The starting design was a 66-residue, three-helix minibinder set against the bromodomain of human SMARCA2 (SWI/SNF-related matrix-associated actin-dependent regulator of chromatin subfamily A member 2).

Target sequence: PNPPKLTKQMNAIIDTVINYKDRCNVEKVPSNSQLEIEGNSSGRQLSEVFIQLPSRKELPEYYELIRKPVDFKKIKERIRNHKYRSLGDLEKDVMLLCHNAQTFNLEGSQIYEDSIVLQSVFKSARQKI

Starting binder: MTKDEILERNVRRLVRFLRRKGKPGKIEEAVREIRRRAAMYRESLPVEEYEKQVFQIFVDLVFPYN

Folding the sequences together gives this model.
């Protein structure tokens, strides 16, 4: 089993990624909200489509192309079960999730572009811990 | 396949998906949306590229309901 601190760090990073919302183009009171308005609660949760992949029955084309499917549900399971021995191991699975999205989806599609943002969110969250 | 056939194949597949997920109430909106988005590409892309775009629209609509 991993040290409790490592597991706590992994969950903190992954929760940050999962809960990330991009900014809405919404008119706001310009005062205090100007300072740091990254990922506000009214935005779109980018991770939503990556939580659980459609099944083989629902989207067989995905599994014909993607050799190592992974979603955030599986990543959280792997954290709970101490399958990652380091933050680097966790990072490899998150980057795999995003790379799979970039392989399967057309460049410029929303899912493709959102996966790129989530890579940046992960790296930022890891750097801050 | 013609562009009409490509679109209707993906529409039927989207309907089948939503029924399987227990969301028949979403079918009318989803079908309207894939038709609307596909229309944006009908005049501008050759049939092979149109097919890729329509499939991507299908994927974009499937993932949120998964």
């Amino acid at each position: 089993p991993n040290p409790p601190k490592l597991t706590k760090q992994m969950n903190a990073i992954i929760d940050t990624v999962i809960n990330y919302k991009d900014r809405c183009n919404v008119e706001k009171v310009p005062s205090n909200s100007q300072l740091e308005i990254e990922g506000n609660s009214s935005g779109r949760q980018l991770s939503e489509v990556f939580i659980q992949l459609p099944s083989r029955k629902e989207l067989p084309e995905y599994y014909e192309l993607i050799r190592k499917p992974v979603d955030f549900k599986k990543i959280k399971e792997r954290i709970r079960n101490h399958k990652y021995r380091s933050l680097g191991d966790l990072e490899k699975d998150v980057m795999l999730l995003c790379h799979n999205a970039q392989t399967f989806n057309l460049e410029g599609s929303q899912i493709y572009e959102d996966s790129i943002v989530l890579q940046s969110v992960f790296k930022s969250a890891r750097q801050k811990i | 396949m013609t562009k009409d056939e490509i679109l209707e194949r993906n529409v039927r597949r989207l309907v089948r998906f939503l029924r399987r997920k227990g969301k028949p109430g979403k079918i009318e909106e989803a079908v309207r949306e894939i038709r609307r988005r596909a229309a944006m590409y009908r005049e501008s892309l050759p049939v092979e590229e149109y097919e890729k775009q329509v499939f991507q629209i299908f994927v974009d609509l499937v993932f949120p309901y998964n």

Helix 3 supplied most of the interface. Its F55 and V59 leaned on target F104, Q56 hydrogen-bonded to target N105 and the backbone of target L106, and F63 sat among target V49, P54, L59 and I111. Beyond it, binder N66 hydrogen-bonded to the backbone of target Q52 and L53. From helix 1, R13 and K21 formed salt bridges with target E61 and E58, respectively. All structures and effects of changes were inferred from computed predictions, not measured.

## Mutant 1: M40K

What M40K did, basically, was leave predicted binding as it was. Neither methionine nor lysine at this helix 2 position kept contact with the target. Binder R20 gained packing against target E58, and binder F63 against target L53, without evident benefit. The parent sequence stayed.

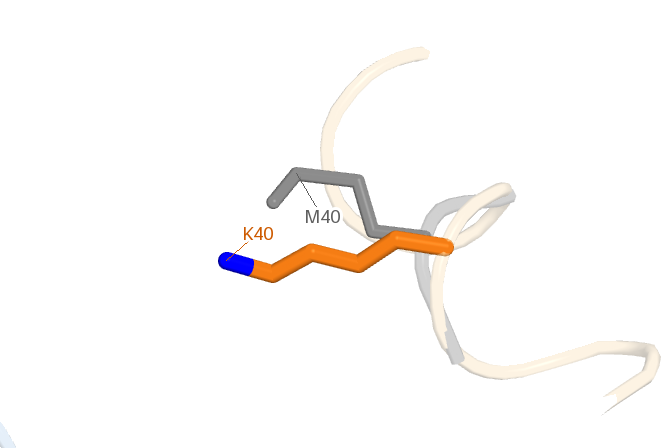
M40K, with the old side chain gray and the new one orange; target residues, blue in close-ups, are too distant to appear. Throughout, dashed lines are the polar contacts of just the one model drawn; a bond that most other predictions lack is treated as absent in the text.

## Mutant 2: F55N, Q56F, N66Q

Following F55N, Q56F and N66Q, the binder was predicted to bind far more weakly, and could not be placed reliably. The changes removed the ring lying on target E61 and F104 and the amide bonding to target N105, and lengthened the terminal side chain. Either helix 3 loss could have mattered, but neither was isolated.

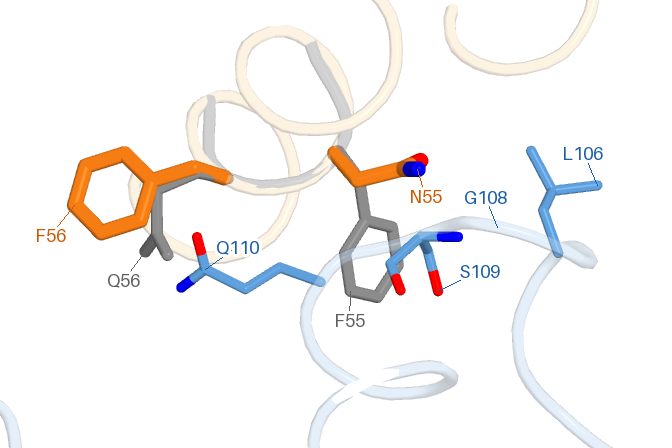
F55N and Q56F near target L106, G108, S109 and Q110, with the old binder laid onto the new pose.

## Mutant 3: F17H, V59K, D60I

Next came F17H, V59K and D60I, and predicted affinity worsened sharply. Binder F17 had rested on target E58 and binder V59 on target F104, while binder D60 only grazed target I111. Putting a charge into the nonpolar contact at position 59 is a plausible cause, though no trustworthy pose emerged to check it.

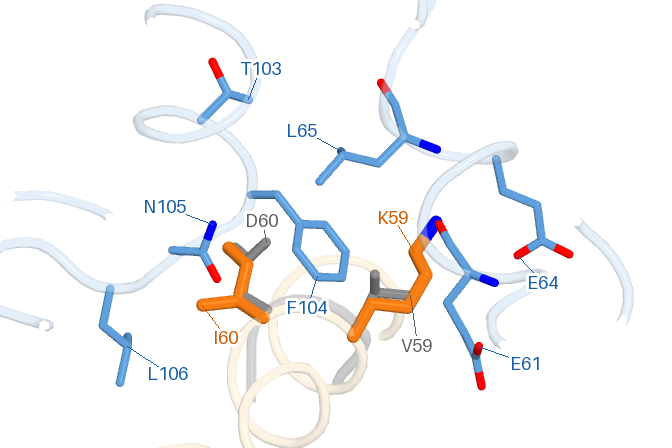
V59K and D60I near target E61, F104 and N105, with the old binder superposed on the new pose.

## Mutant 4: R20E, Q56L, V62R

Of the two, the parent sequence and the R20E, Q56L, V62R mutant, the better predicted binder was the parent, by far. The mutant's placement was uncertain. Binder R20 and V62 had been marginal contacts, so suspicion falls on position 56, where leucine cannot make glutamine's hydrogen bonds. A bulky arginine beside target P54 may also have hurt.

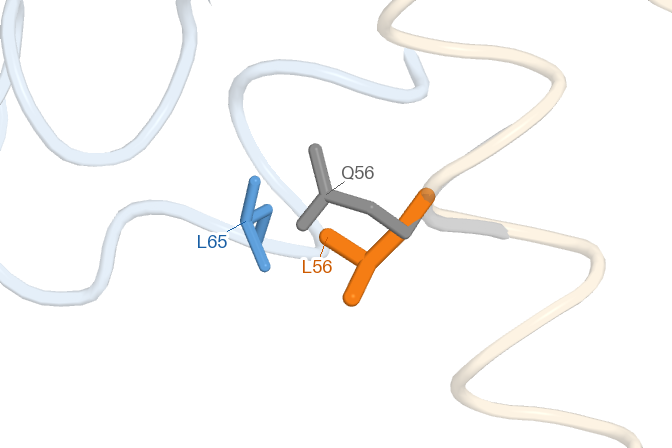
Q56L near target L65, with the old binder overlaid on the new pose.

## Mutant 5: F55K

What F55K did was greatly reduce predicted binding. The helix 3 phenylalanine had covered target E61 and F104, whereas lysine found no lasting partner. New packing of binder K52 on target L106 and binder V59 on target L59 did not make up for it. With these neighbours, at least, the ring's broad nonpolar face seemed necessary.

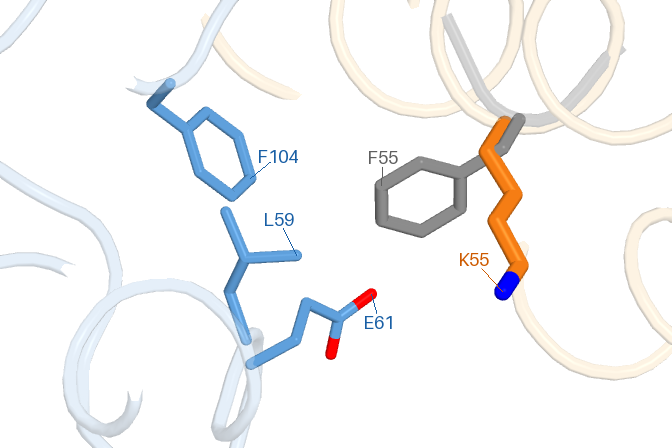
F55K beside target L59, E61 and F104.

## Mutant 6: R13K, Q56L, P64W

Following R13K, Q56L and P64W, modelled binding was much weaker, with no dependable pose. The changes shortened the side chain paired with target E61, removed the hydrogen bonds to target N105 and L106, and put a large ring where proline had met target V49. Q56L had now featured in two heavy losses, though never alone.

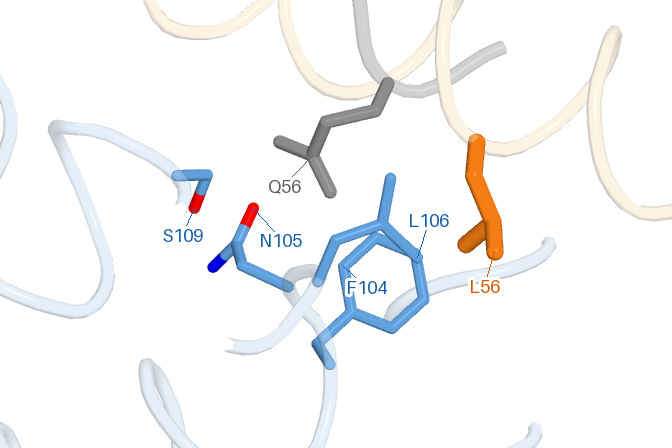
Q56L with target F104, N105, L106 and S109.

## Mutant 7: M40K, S44P, L61F

With M40K, S44P and L61F, predicted affinity improved, and this mutant became the parent sequence. None of these positions steadily touched the target, before or after. Yet binder V62 now packed against target P54 and binder F63 reached target L53 and Y62, while binder N66 lost its hydrogen bonds to the target backbone. Since M40K alone had been neutral, the loop proline or the new helix 3 phenylalanine may have adjusted how that helix was presented.

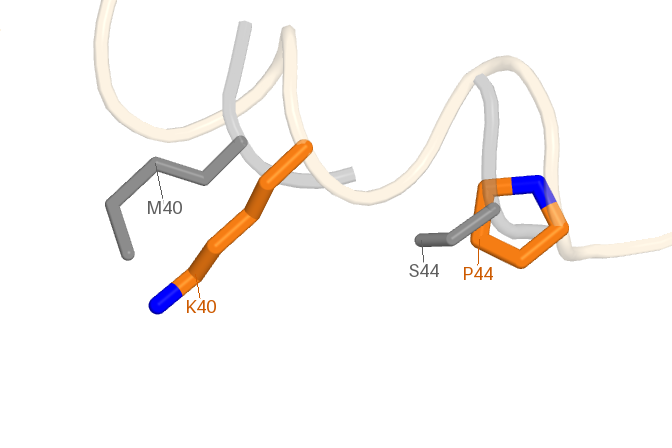
M40K and S44P, with no target residue near enough to draw.

## Mutant 8: N66Q

Between the parent sequence and the N66Q mutant, the better predicted binder was narrowly the mutant, which was carried forward. The terminal asparagine had been resting only on target P54. Glutamine, one methylene longer, also lay against target Q52 and L53 and hydrogen-bonded to target E58. That reach may explain the slight gain, although binder R20 slipped off target K57.

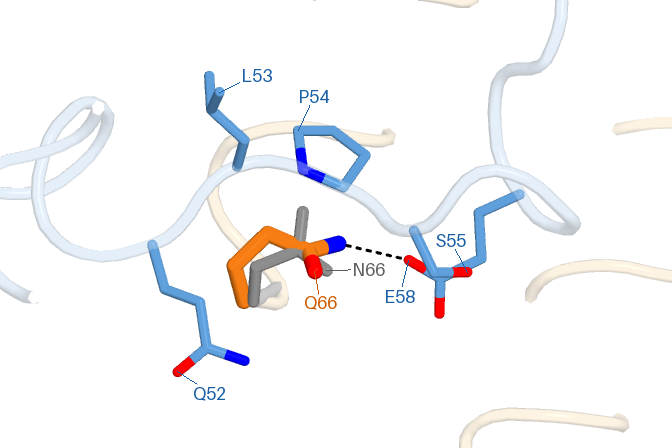
N66Q alongside target Q52, L53, P54 and E58.

## Mutant 9: Q53F, F55K, Q66M

What Q53F, F55K and Q66M did together was cut predicted binding severely. Binder F53 gained packing on target L106, but K55 gave up the ring's contacts with target L59, E61 and F104, and M66 could not keep the hydrogen bond to target E58. Binder F63 also withdrew from target L53 and Y62. Given its effect alone, F55K was the likeliest cause.

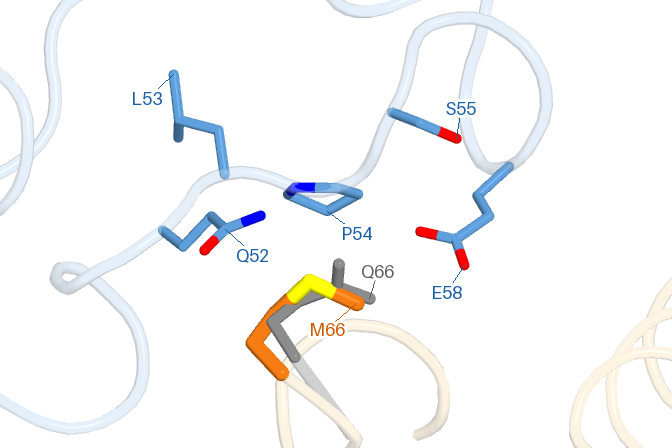
Q66M alongside target Q52, L53, P54 and E58.

## Mutant 10: E29A, P64K, Q66N

Following E29A, P64K and Q66N, the binder was predicted to bind more strongly, and it became the parent sequence. The restored N66 traded the bond to target E58 for hydrogen bonds to the backbone of target Q52 and L53. Binder position 29, on helix 2, stayed off the interface, and position 64 still only brushed target V49. Asparagine had lacked those bonds in mutant 7, so replacing the nearby proline may have let the terminus settle, but this was not tested separately.

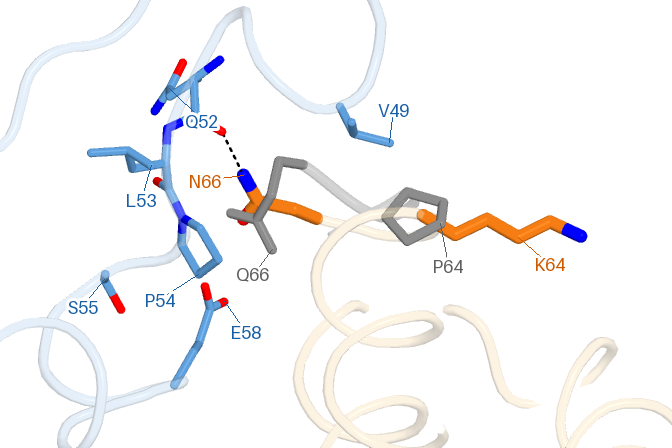
Q66N and P64K with target V49, Q52, L53, P54 and E58.

## Mutant 11: R20W

Next was R20W, and predicted affinity held steady, so the parent sequence stayed. On helix 1, arginine had lain against the like-charged target K57. Tryptophan removed that pairing, packed against target K57 and E58, and hydrogen-bonded to the latter. The contacts looked more favorable and do not explain the lack of gain.

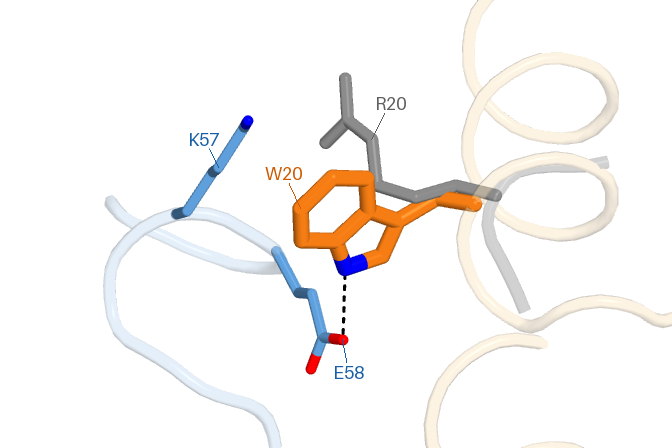
R20W beside target K57 and E58.

## Mutant 12: R20E, V59Q, F63V

Of the parent sequence and the R20E, V59Q, F63V mutant, the parent was by far the better predicted binder. The mutant had no convincing pose. Binder F63 had filled a hydrophobic pocket of target V49, L53, P54, L59, Y62 and I111, which valine is probably too small to span. A polar glutamine facing target F104 and the charge reversal near target K57 came with it, so the blame cannot be divided.

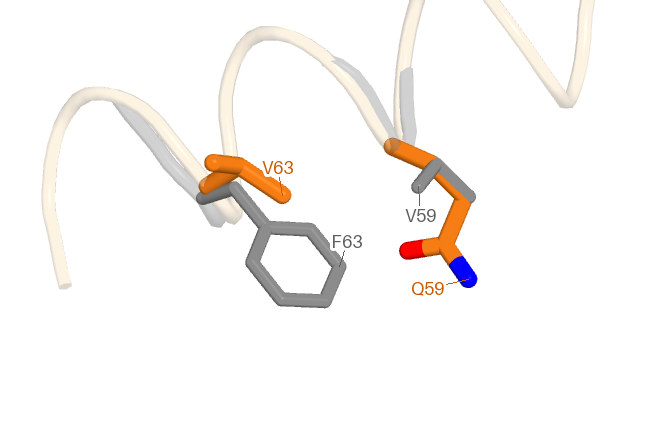
F63V and V59Q, with the old binder laid onto the new pose and no target residue in drawing range.

## Mutant 13: V62L

V62L basically left predicted binding where it was, and was not kept. Leucine preserved valine's contact with target P54 and extended to target L59. This helix 3 position apparently had room for a larger aliphatic side chain but little use for it.

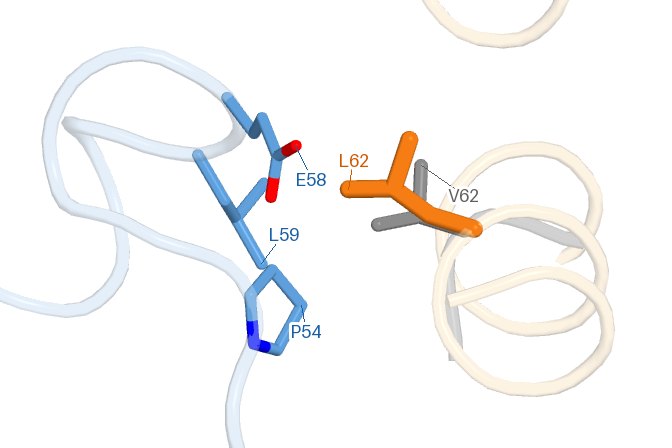
V62L with target P54, E58 and L59.

## Mutant 14: R20E, K21G, K64L

Following R20E, K21G and K64L, the binder was expected to bind about as strongly as before, and the parent sequence stood. Binder E20 formed a salt bridge with target K57, G21 lost the one with target E58, and L64 hardly met target V49. One ion pair may have replaced the other, or both may have counted for little. R20E thus looked an unlikely sole cause of the earlier losses.

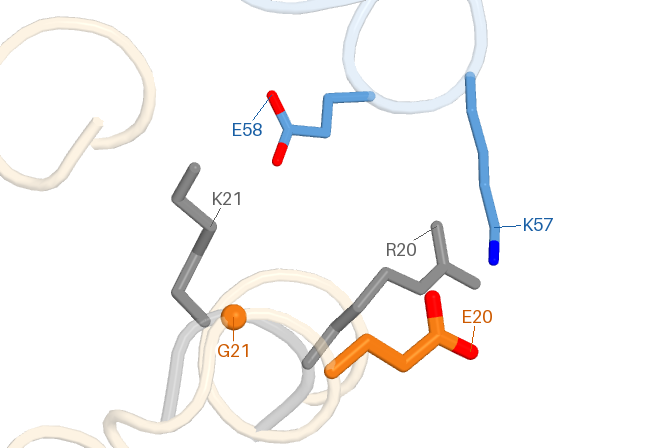
R20E and K21G beside target K57 and E58.

## Mutant 15: F17N, F55N, F63V

With F17N, F55N and F63V, predicted affinity fell steeply, and the binder's position became uncertain. Three rings went at once: one lying on target E58, one on target E61 and F104, and one in the hydrophobic pocket. The smaller replacements presumably buried too little surface, though their separate costs are unknown.

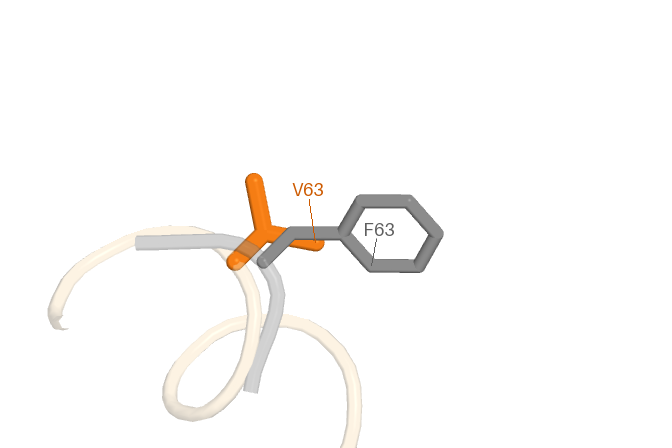
F63V, with the old binder superposed on the new pose and no target residue close enough to show.

## Mutant 16: K52I, F55K, F63I

Between the parent sequence and the K52I, F55K, F63I mutant, the predictions strongly preferred the parent. Binder I52 gained packing on target L106, but K55 again disengaged. Binder I63 kept only target V49 and I111, losing target L53, P54, L59 and Y62. This suggests the pocket needs size as well as hydrophobicity, although F55K could itself account for the drop.

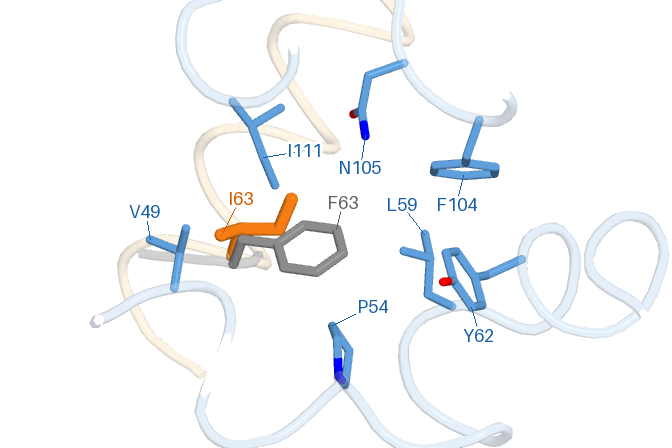
F63I among target V49, P54, L59, Y62 and I111.

## Mutant 17: F55K, V59I, Y65L

What F55K, V59I and Y65L did was leave predicted binding essentially unchanged, so the parent sequence remained. Binder K55 still had no stable partner, and position 65 had none before or after. However, binder I59 maintained the contact with target F104, and binder F63 now reached that ring too. Repacking around target F104 may have compensated for the missing phenylalanine, but neither accompanying change was tried alone.

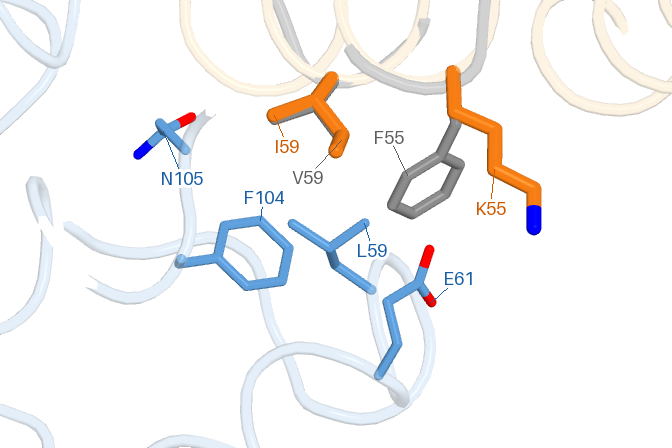
V59I and F55K with target L59, E61, F104 and N105.

## Mutant 18: Q53W, V62I, N66V

Following Q53W, V62I and N66V, modelled binding was about as strong as before, and the changes were not retained. Binder W53 lay on target L106 and S109, I62 stayed on target P54, and V66 replaced the hydrogen bonds to target Q52 and L53 with packing. Target L59 lost binder F63 but gained binder V59. Small gains and losses may have cancelled.

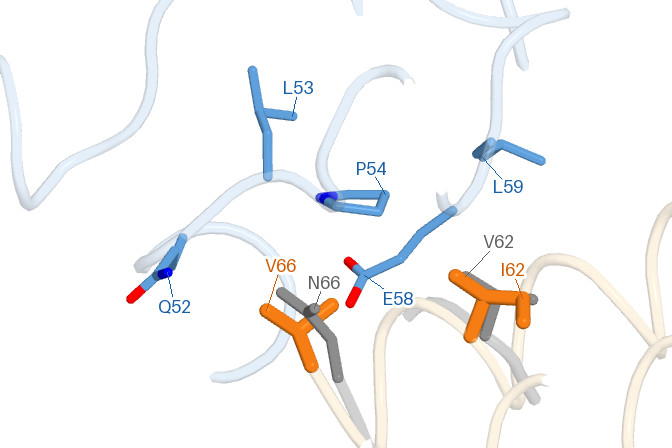
N66V and V62I near target Q52, L53, P54 and L59.

## Mutant 19: N66M

With N66M, predicted affinity was maintained, and the parent sequence stayed. Methionine gave up asparagine's hydrogen bonds but lay along target Q52, L53 and P54, while binder R20 left target K57. Nonpolar packing seemed an adequate substitute at the terminus.

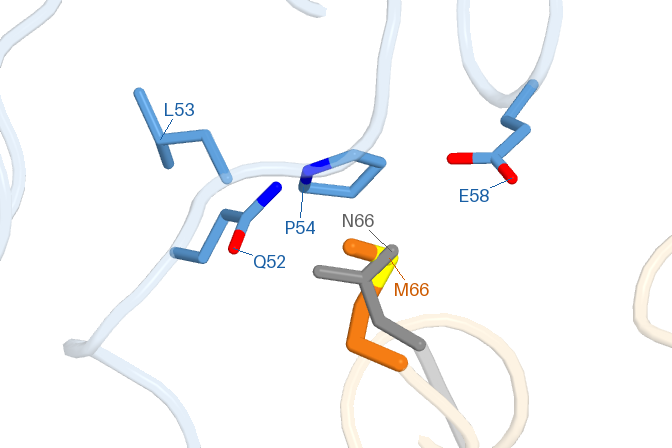
N66M alongside target Q52, L53, P54 and E58.

## The resulting design and what the target favors

The best design overall was mutant 10, carrying E29A, M40K, S44P, L61F and P64K relative to the start. It was predicted to bind far better than the starting design, with a confidently modelled interface.

Final binder: MTKDEILERNVRRLVRFLRRKGKPGKIEAAVREIRRRAAKYREPLPVEEYEKQVFQIFVDFVFKYN

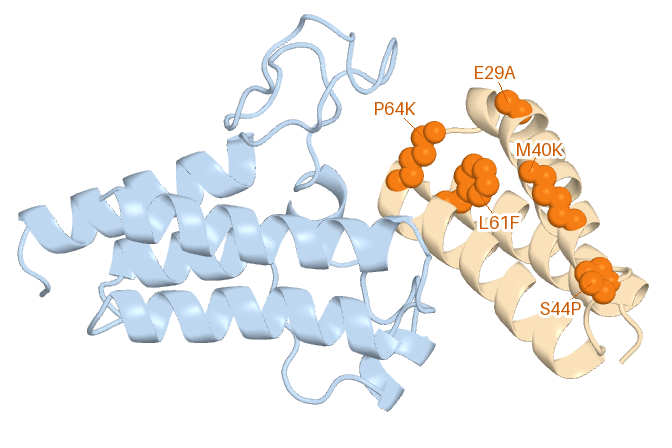
The final complex, with the target pale blue, the binder pale orange and side chains that differ from the start as orange spheres.

The predictions favor a binder whose helix 3 presents a large aromatic at position 63 to the hydrophobic pocket, with F55 and an aliphatic residue at 59 against target F104. They also favor a hydrogen-bonding glutamine at 56 for target N105 and L106. Shrinking 63, making 59 polar or making 56 nonpolar is best avoided, although that evidence came from combined changes. Lysine at 55 was costly alone and tolerated only alongside V59I and Y65L.

The binder's rim appears more forgiving. Position 62 accepted valine, leucine or isoleucine, and 66 accepted an amide or nonpolar packing. Helix 1 retained R13, F17 and K21 against target E61 and E58, but reworking positions 20 and 21 made little difference. The clearest predicted gains came from combinations that kept the central side chains and altered residues off the interface or at its edge, possibly by seating helix 3 and the terminus better.